User: The target is the signal recognition particle 19 kDa protein from a Candidatus Bathyarchaeota archaeon.

Target sequence: MRSLCKVFTVKLPGKAIVWLVYLDANLPRRLGRKVPKSLAIEAPTLSELTEACKRLKLEFQLREDARYPRIWWGRRGYIIVDKFASKSKLLKTLALEIRRLRNEKAEYGRR

Starting minibinder: QAEAEFIRLFERTIAAKSPRQMRRRFYRLERAYRRHGYADYIEEAADDAGLDIDEPRRYRAAGEDPPDDDQ

Folding the sequences together gives this model.
């Protein structure tokens, strides 16, 4: 099928939803974790997620009060971020950046 | 424009007060995706809303995602 000439309209959703729980090492995949446990973050925070976005120069919108429906009593919040890669790669990239952030803080704090 | 509609419908879906209400609201989101030609995003949207549509069977069949609780 030939593409339509809609020069002024971006047609595909260019945003991804990233719930904080997607990166949580203490959750099974059935309850929301979407990265391998070896890449996941123990007790991640929205501050760490948003800092990771800033360090990666990603635009994001924060929804800090929302509850992931499967664990509505648990950690809150998600971001809406530009989908610069597949959802799986995007999530792994964010998780790795948070790990880098924590490793830097751990090294700095060791004196 | 379509992204704003998707986000609004998604937020209505996750604000649902019951699993049945959530699935009804999700069907509205699903329909919006199809209308705009984004049917391949429906599965991701369901996951983002916490809906368990075929997800267990897809994990067992796909083999791409690791098991829960990686060793």
């Amino acid at each position: 099928m030939r593409s339509l000439c809609k020069v002024f309209t971006v047609k595909l959703p260019g945003k991804a939803i990233v719930w904080l729980v997607y990166l949580d090492a203490n959750l099974p995949r059935r309850l929301g974790r979407k990265v391998p446990k070896s890449l996941a973050i123990e007790a991640p925070t929205l501050s760490e997620l948003t800092e990771a976005c800033k360090r990666l120069k990603l635009e994001f919108q924060l929804r800090e009060d929302a509850r992931y429906p499967r664990i509505w009593w648990g950690r809150r919040g998600y971001i809406i971020v530009d989908k610069f890669a597949s959802k799986s790669k995007l999530l792994k990239t964010l998780a790795l950046e948070i790990r880098r952030l924590r490793n830097e803080k751990a090294e700095y704090g060791r004196r | 424009q379509a992204e704003a509609e998707f986000i609004r419908l998604f937020e209505r879906t996750i604000a649902a007060k019951s699993p049945r209400q959530m699935r009804r609201r999700f069907y509205r989101l699903e329909r919006a995706y199809r209308r705009h030609g984004y049917a391949d995003y429906i599965e991701e949207a369901a996951d983002d809303a916490g809906l368990d549509i075929d997800e267990p069977r897809r994990y067992r069949a796909a083999g791409e995602d690791p098991p829960d609780d990686d060793q």

All structures and binding changes discussed here are computational predictions, not observations. What do the binder replacements I14->V and L51->N do in round one?

Model: The variant is expected to be a far weaker binder, so the starting design remains the baseline. Binder I14, in helix 1, rests against target W19, P69 and Y78, while the backbone of loop residue L51 hydrogen-bonds to target R70. The variant cannot be placed reliably, leaving it unclear which replacement does the harm.

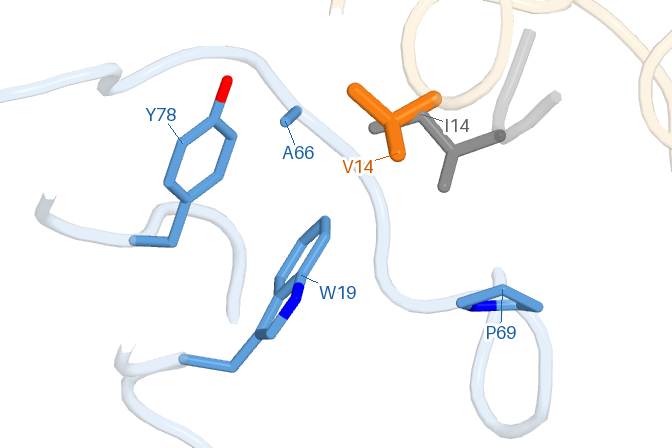
I14->V near target W19, P69 and Y78, with the old side chain gray, the new one orange and target residues blue. Dashes in these pictures mark polar contacts in a single prediction; only those that persist from model to model count as bonds in the text.

User: What about F6->Y with A49->E?

Model: That pair is predicted to be strongly deleterious and is dropped. Binder F6 in helix 1 lies against target P13, and A49 in helix 3 grazes target P69. Added polarity may suit neither proline contact, though there is no dependable model of the new complex.

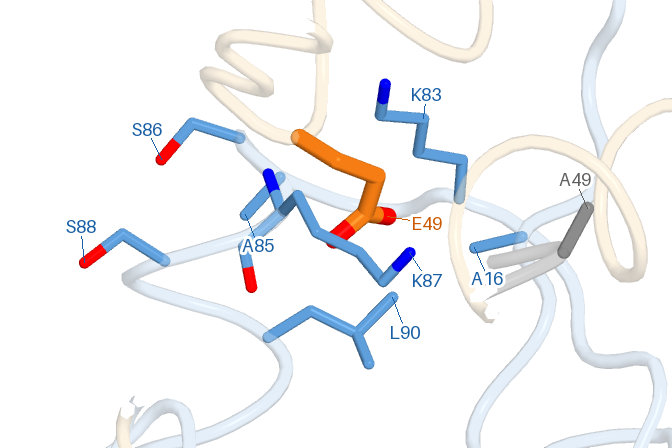
A49->E overlaid on the earlier pose, with target K83, K87 and L90.

User: And Y41->M with D47->Q?

Model: By the model, this design is much less likely to bind, and the baseline stands. In binder helix 3, Y41 packs against target P13 and hydrogen-bonds to its backbone, while D47 forms a salt bridge with target K34 and a backbone hydrogen bond to target Y68. Losing the hydroxyl, the negative charge or both could explain the result.

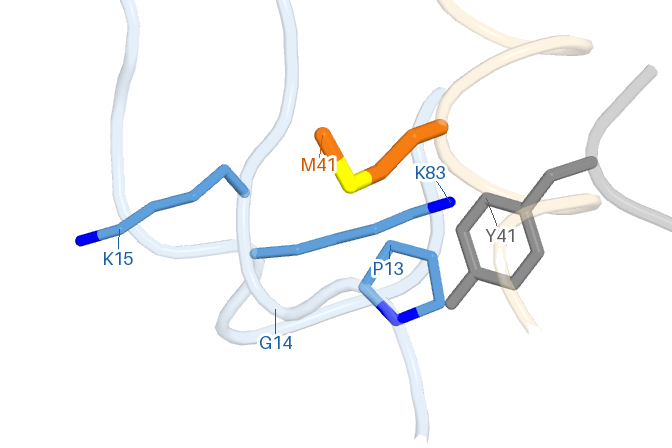
Y41->M overlaid on the earlier pose, with target P13, G14, K15 and K83.

User: Round four combines Y38->L and D48->A. How does it fare?

Model: It underperforms badly in silico and is not kept. Binder Y38 in helix 3 covers target K11, L12 and P13 and hydrogen-bonds to the K11 backbone. Binder D48 touches target I17, hydrogen-bonds to Y22, pairs with K87 and bonds through its own backbone to W19. Neither new side chain can hydrogen-bond, which may be why no convincing binding mode emerges.

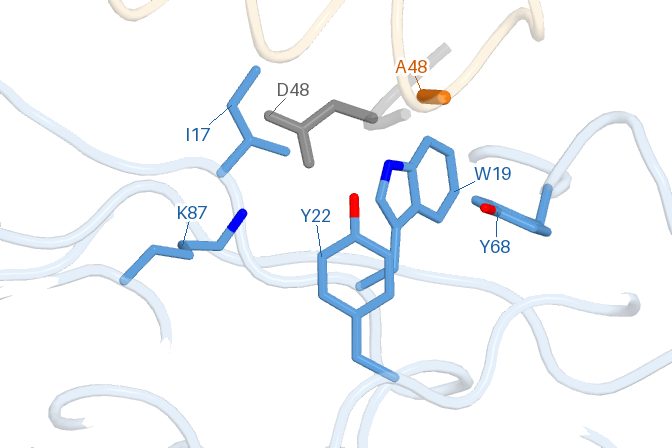
D48->A with target I17, W19, Y22 and K87.

User: What happens with F6->V and P66->L?

Model: They are expected to reduce affinity, so the baseline is unchanged. Binder V6 loses the contact F6 has with target P13, although binder Y41 gains one with target K11. Loop position 66 has no lasting target contact either way. Valine may be too short to reach the proline, but an effect on the loop is also possible.

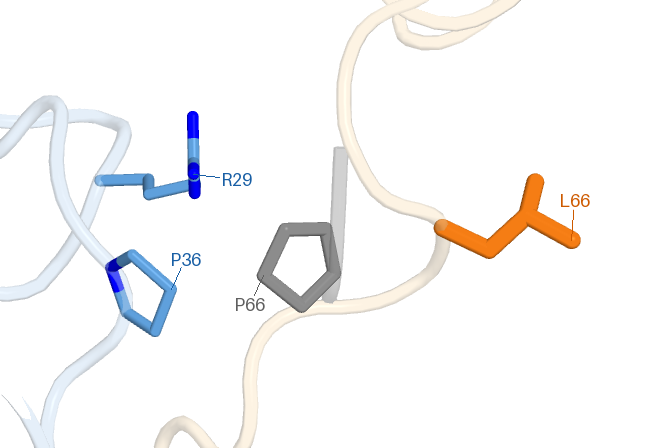
P66->L with target R29 and P36.

User: How about A49->Y and G50->E?

Model: A far weaker binder is expected, and both are discarded. Binder A49 sits at the edge of target P69, and the backbone of G50, in the following loop, hydrogen-bonds to target R70. Larger residues might crowd this turn or alter its shape, but the variant's placement is too uncertain to tell.

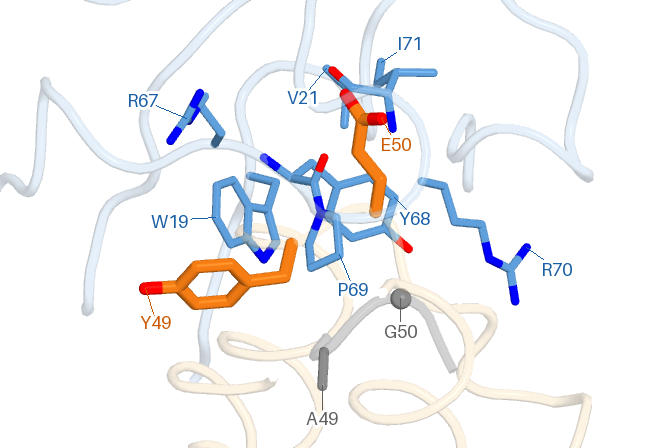
A49->Y and G50->E overlaid on the earlier pose, with target W19, Y68, P69 and R70.

User: What do I14->Y and A49->N give?

Model: They are predicted to be highly deleterious, leaving the baseline in place. Both original binder residues meet target P69, with I14 also against W19 and Y78. No trustworthy complex is predicted, perhaps because there is little room to enlarge both.

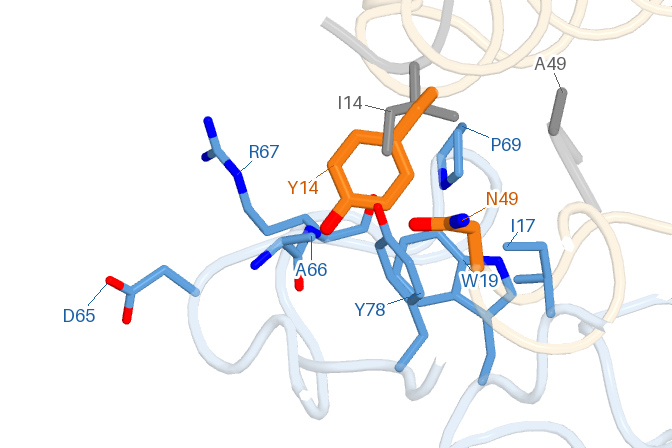
I14->Y and A49->N overlaid on the earlier pose, with target W19, P69 and Y78.

User: And F10->Y with E44->K?

Model: This pair is expected to reduce affinity sharply and is set aside. Binder F10 in helix 1 nestles against target I17, W19 and Y78, and E44 in helix 3 forms salt bridges with target K83 and K87. Lysine would plausibly repel those lysines, and the tyrosine hydroxyl may carry its own cost in a largely nonpolar patch.

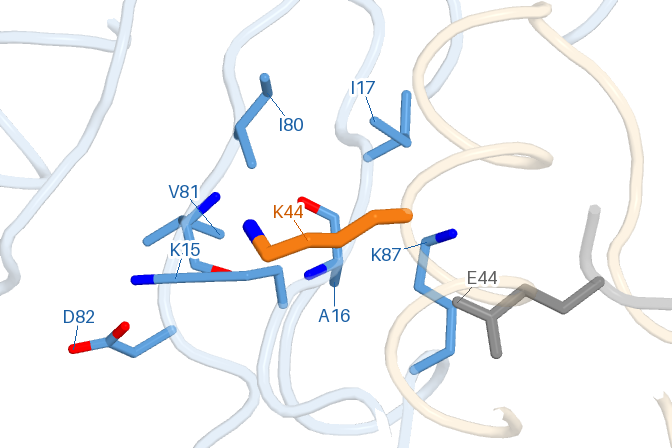
E44->K overlaid on the earlier pose, with target K15, I17 and K87.

User: Round nine has D48->Q and D69->G. What is the result?

Model: The model makes it much less likely to bind, so neither is retained. Binder D48 pairs with target K87, and D69 in the tail pairs with target R33. Both replacements remove a negative charge facing a basic residue, a reasonable explanation, though no reliable structure supports it.

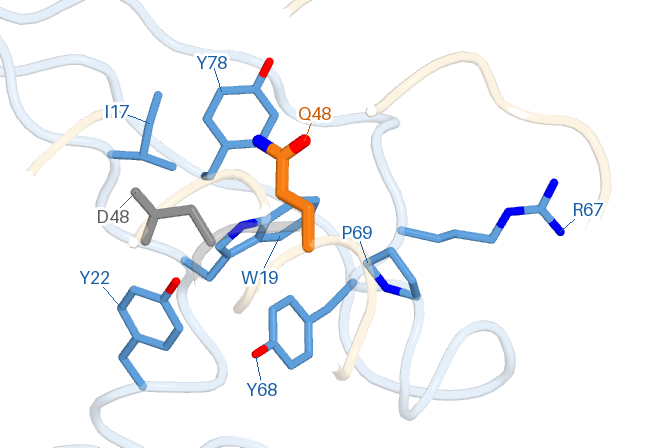
D48->Q overlaid on the earlier pose, with target I17, W19 and Y22.

User: What about F10->Q with Y38->L?

Model: The combination is predicted to be roughly neutral, and the baseline stays. Binder Q10 keeps target I17 but loses W19 and Y78, and L38 retains only packing against target K11. Binder E3 loses its hydrogen bond to target G14, while binder I7 and E11 gain contacts with target K15 and I80, respectively, which may compensate. Tolerance of Y38->L here points toward D48->A as the problem in round four, without proving it.

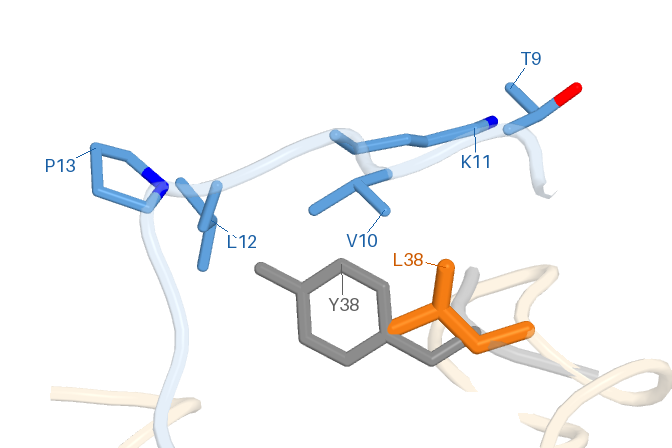
Y38->L with target K11, L12 and P13.

User: How do Y41->V and A49->K fare?

Model: They underperform severely in silico and are left behind. Valine cannot supply the hydrogen bond from binder Y41 to the target P13 backbone, and lysine puts a long, positive side chain where binder A49 skims target P69. Either might account for the lack of a well-defined complex.

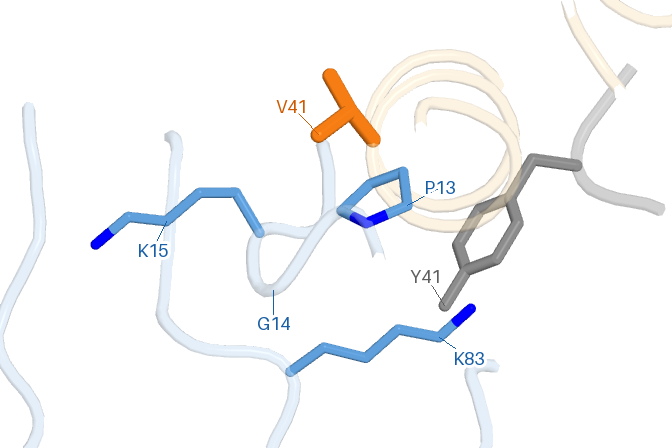
Y41->V overlaid on the earlier pose, with target P13, G14, K15 and K83.

User: And Q1->S with Y27->W?

Model: This variant is expected to be a stronger binder and becomes the baseline. Neither the binder's N-terminal residue nor position 27 in helix 2 touches the target consistently, before or after. The contacts do not explain the gain.

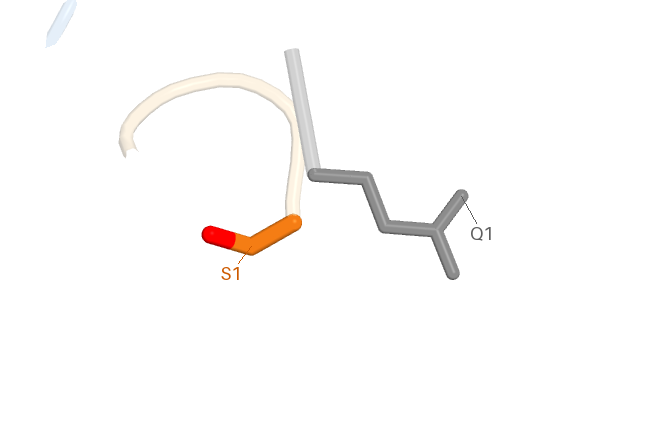
Q1->S, with no target residue close enough to be drawn.

User: On that baseline, what do E3->S and I14->Q do?

Model: They are predicted to be beneficial, and both are carried forward. In helix 1, binder E3 leans on target P13 and K15, whereas S3 hydrogen-bonds to the target G14 backbone. Binder Q14 only brushes target W19, R67 and P69, in place of the fuller packing of I14. Binder F10 also loses target W19, and binder M22 loses target P69. The serine's bond may help, but a gain with less packing is not fully explained.

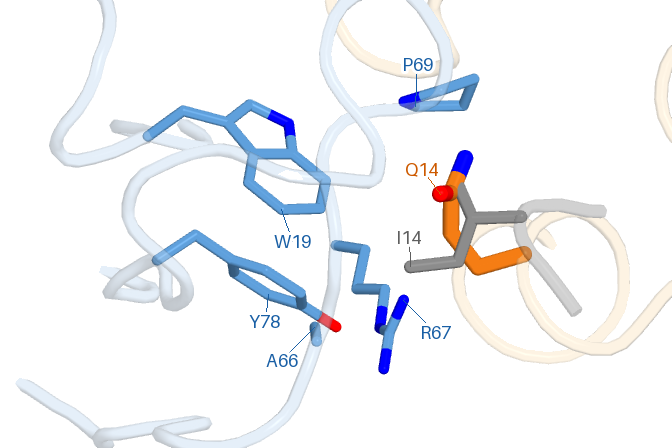
I14->Q with target W19, R67, P69 and Y78.

User: What follows from E11->W and D52->E?

Model: They are expected to reduce affinity greatly and are not adopted. Binder E11 in helix 1 makes a salt bridge with target R63 and a hydrogen bond to Y78, while loop residue D52 has only a glancing contact with target R70. Trading the E11 carboxylate for a bulky ring seems the likelier cause, although the new arrangement is uncertain.

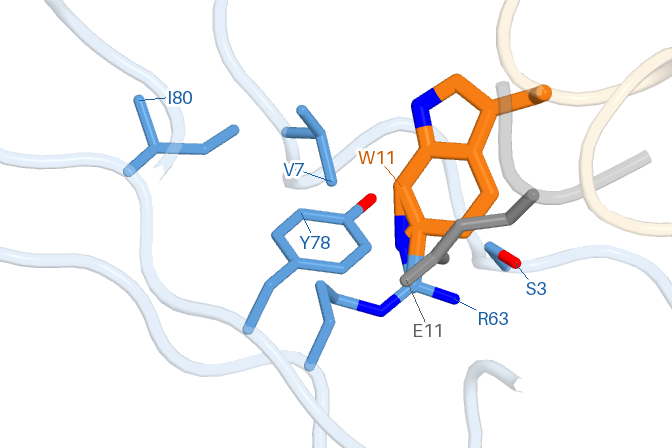
E11->W with target R63, Y78 and I80.

User: And E11->R with H36->F?

Model: Binding is far less likely, by the model, so the baseline holds. Binder H36 in helix 2 has no persistent target contact, but arginine at binder position 11 would face target R63 with a like charge. This fits a preference for an acid there, though neither round changes E11 alone.

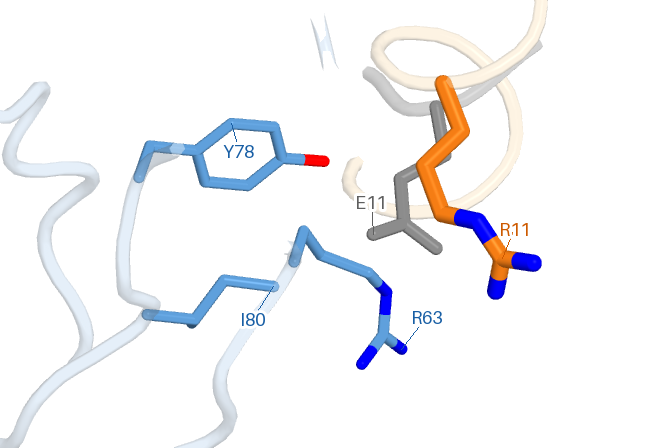
E11->R with target R63, Y78 and I80.

User: Round sixteen pairs M22->I with D48->Y. How does it compare?

Model: It underperforms in silico by a wide margin and is dropped. Binder M22 in helix 2 does not regularly engage the target in this baseline, whereas D48 contacts target I17, W19, Y22 and K87. Tyrosine would forfeit the salt bridge and may not fit, though the model offers no credible complex to inspect.

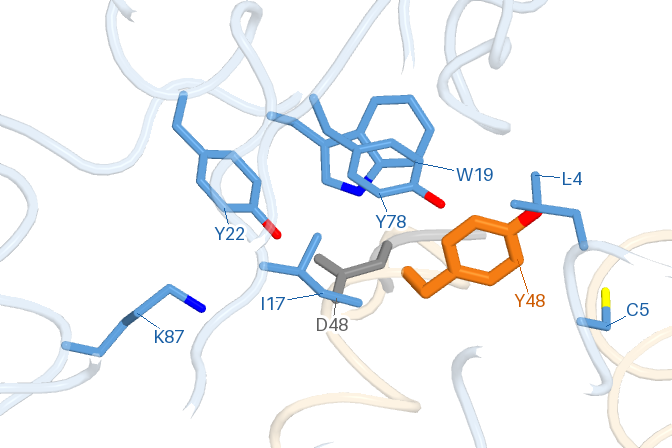
D48->Y with target I17, W19, Y22 and K87.

User: What about A15->E and Y59->H?

Model: Together they are expected to enhance affinity, and they join the baseline. Binder position 15 in helix 1 makes no stable target contact in either form, and loop residue H59 gives up the faint touch of Y59 on target R70. Elsewhere, binder D68 gains a salt bridge with target R33. That bridge, or extra negative charge near a basic target, may contribute.

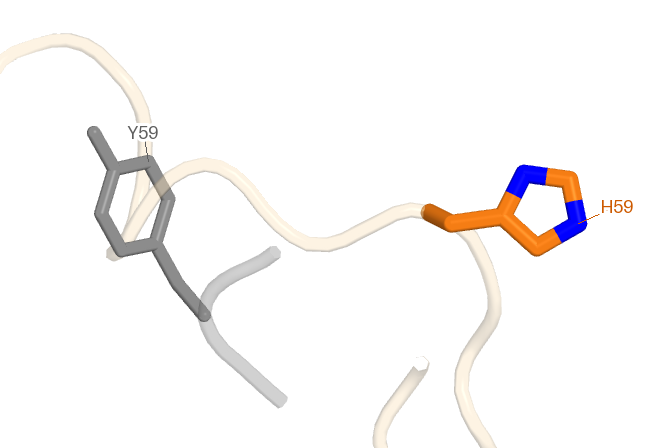
Y59->H, with the old binder overlaid on the new pose and no target residue close enough to be drawn.

User: How do F6->I and Q14->I turn out?

Model: The variant is expected to be a much weaker binder and is not kept. Binder Q14 rests on target W19 in this baseline, and restoring isoleucine recovers P69 and Y78 as well. However, binder I6 loses target P13, and binder Y38 and D70 stop packing against target K11 and K37, respectively. As with valine, losing the F6 ring may be costly, but the reversal at position 14 could also matter.

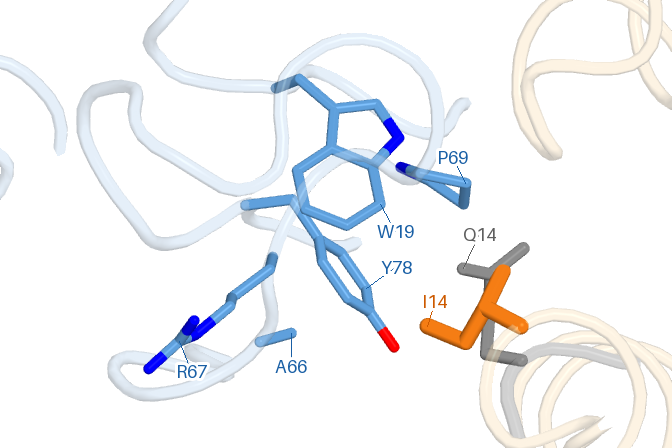
Q14->I with target W19, P69 and Y78.

User: And F10->Y with D70->P?

Model: These are predicted to be strongly deleterious, so the baseline remains. Binder Y10 preserves the packing against target I17 and Y78 and adds a hydrogen bond to W19. In the binder's tail, P70 loses the salt bridge to target R33 and the contact with K37. That loss may dominate, although the other variant containing F10->Y also fares poorly.

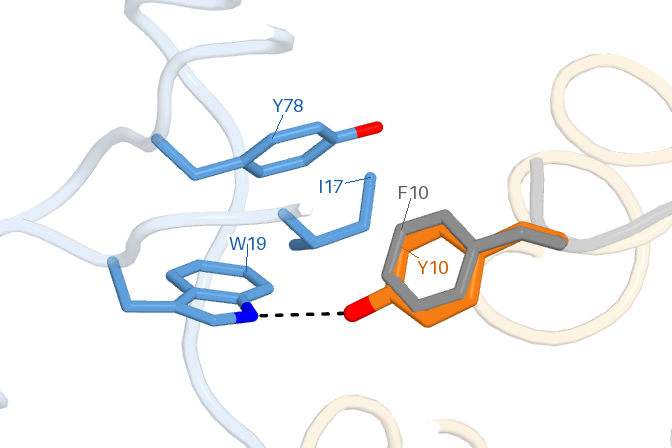
F10->Y with target I17, W19 and Y78.

User: Which design is best overall, and what does this target want from a binder?

Model: The best carries Q1->S, E3->S, I14->Q, A15->E, Y27->W and Y59->H. It is expected to be a far stronger binder than the start, and its interface is modelled with confidence.

Final sequence: SASAEFIRLFERTQEAKSPRQMRRRFWRLERAYRRHGYADYIEEAADDAGLDIDEPRRHRAAGEDPPDDDQ

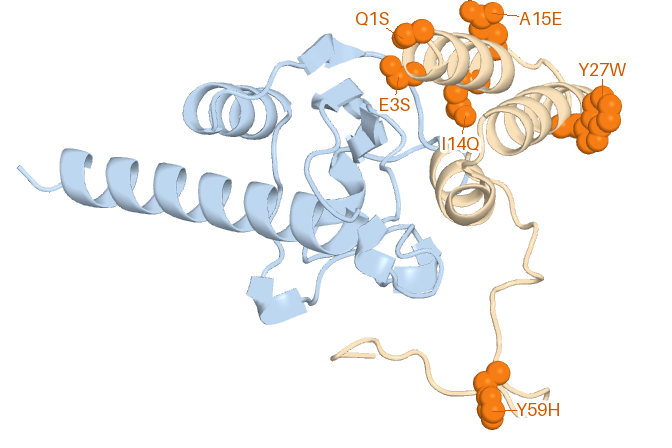
The whole final complex, with the target pale blue, the binder pale orange and side chains that differ from the start as orange spheres.

The predictions favor acidic side chains facing the target's lysines and arginines. Binder E11 pairs with target R63, E44 with target K83 and K87, and D47 with target K34 and R70. Binder D48 bridges to target K87 and hydrogen-bonds to Y22, while the binder's D68, D69 and D70 tail gathers around target R33.

They also favor aromatic and nonpolar packing: binder F6, Y38 and Y41 along the target's K11 to P13 loop, binder I7 against target K15 and I80, and binder F10 against target I17 and Y78. There is some latitude, since binder Q10 and L38 are tolerated together, and polar S3 and Q14 are preferred as a pair. Positions without steady target contact are worth varying too.

The model disfavors designs that remove or reverse the interface acids, replace binder F6 or Y41, put tyrosine at position 10, or enlarge A49 beside target P69. Because every round changes two residues, each of these single-position preferences is an inference.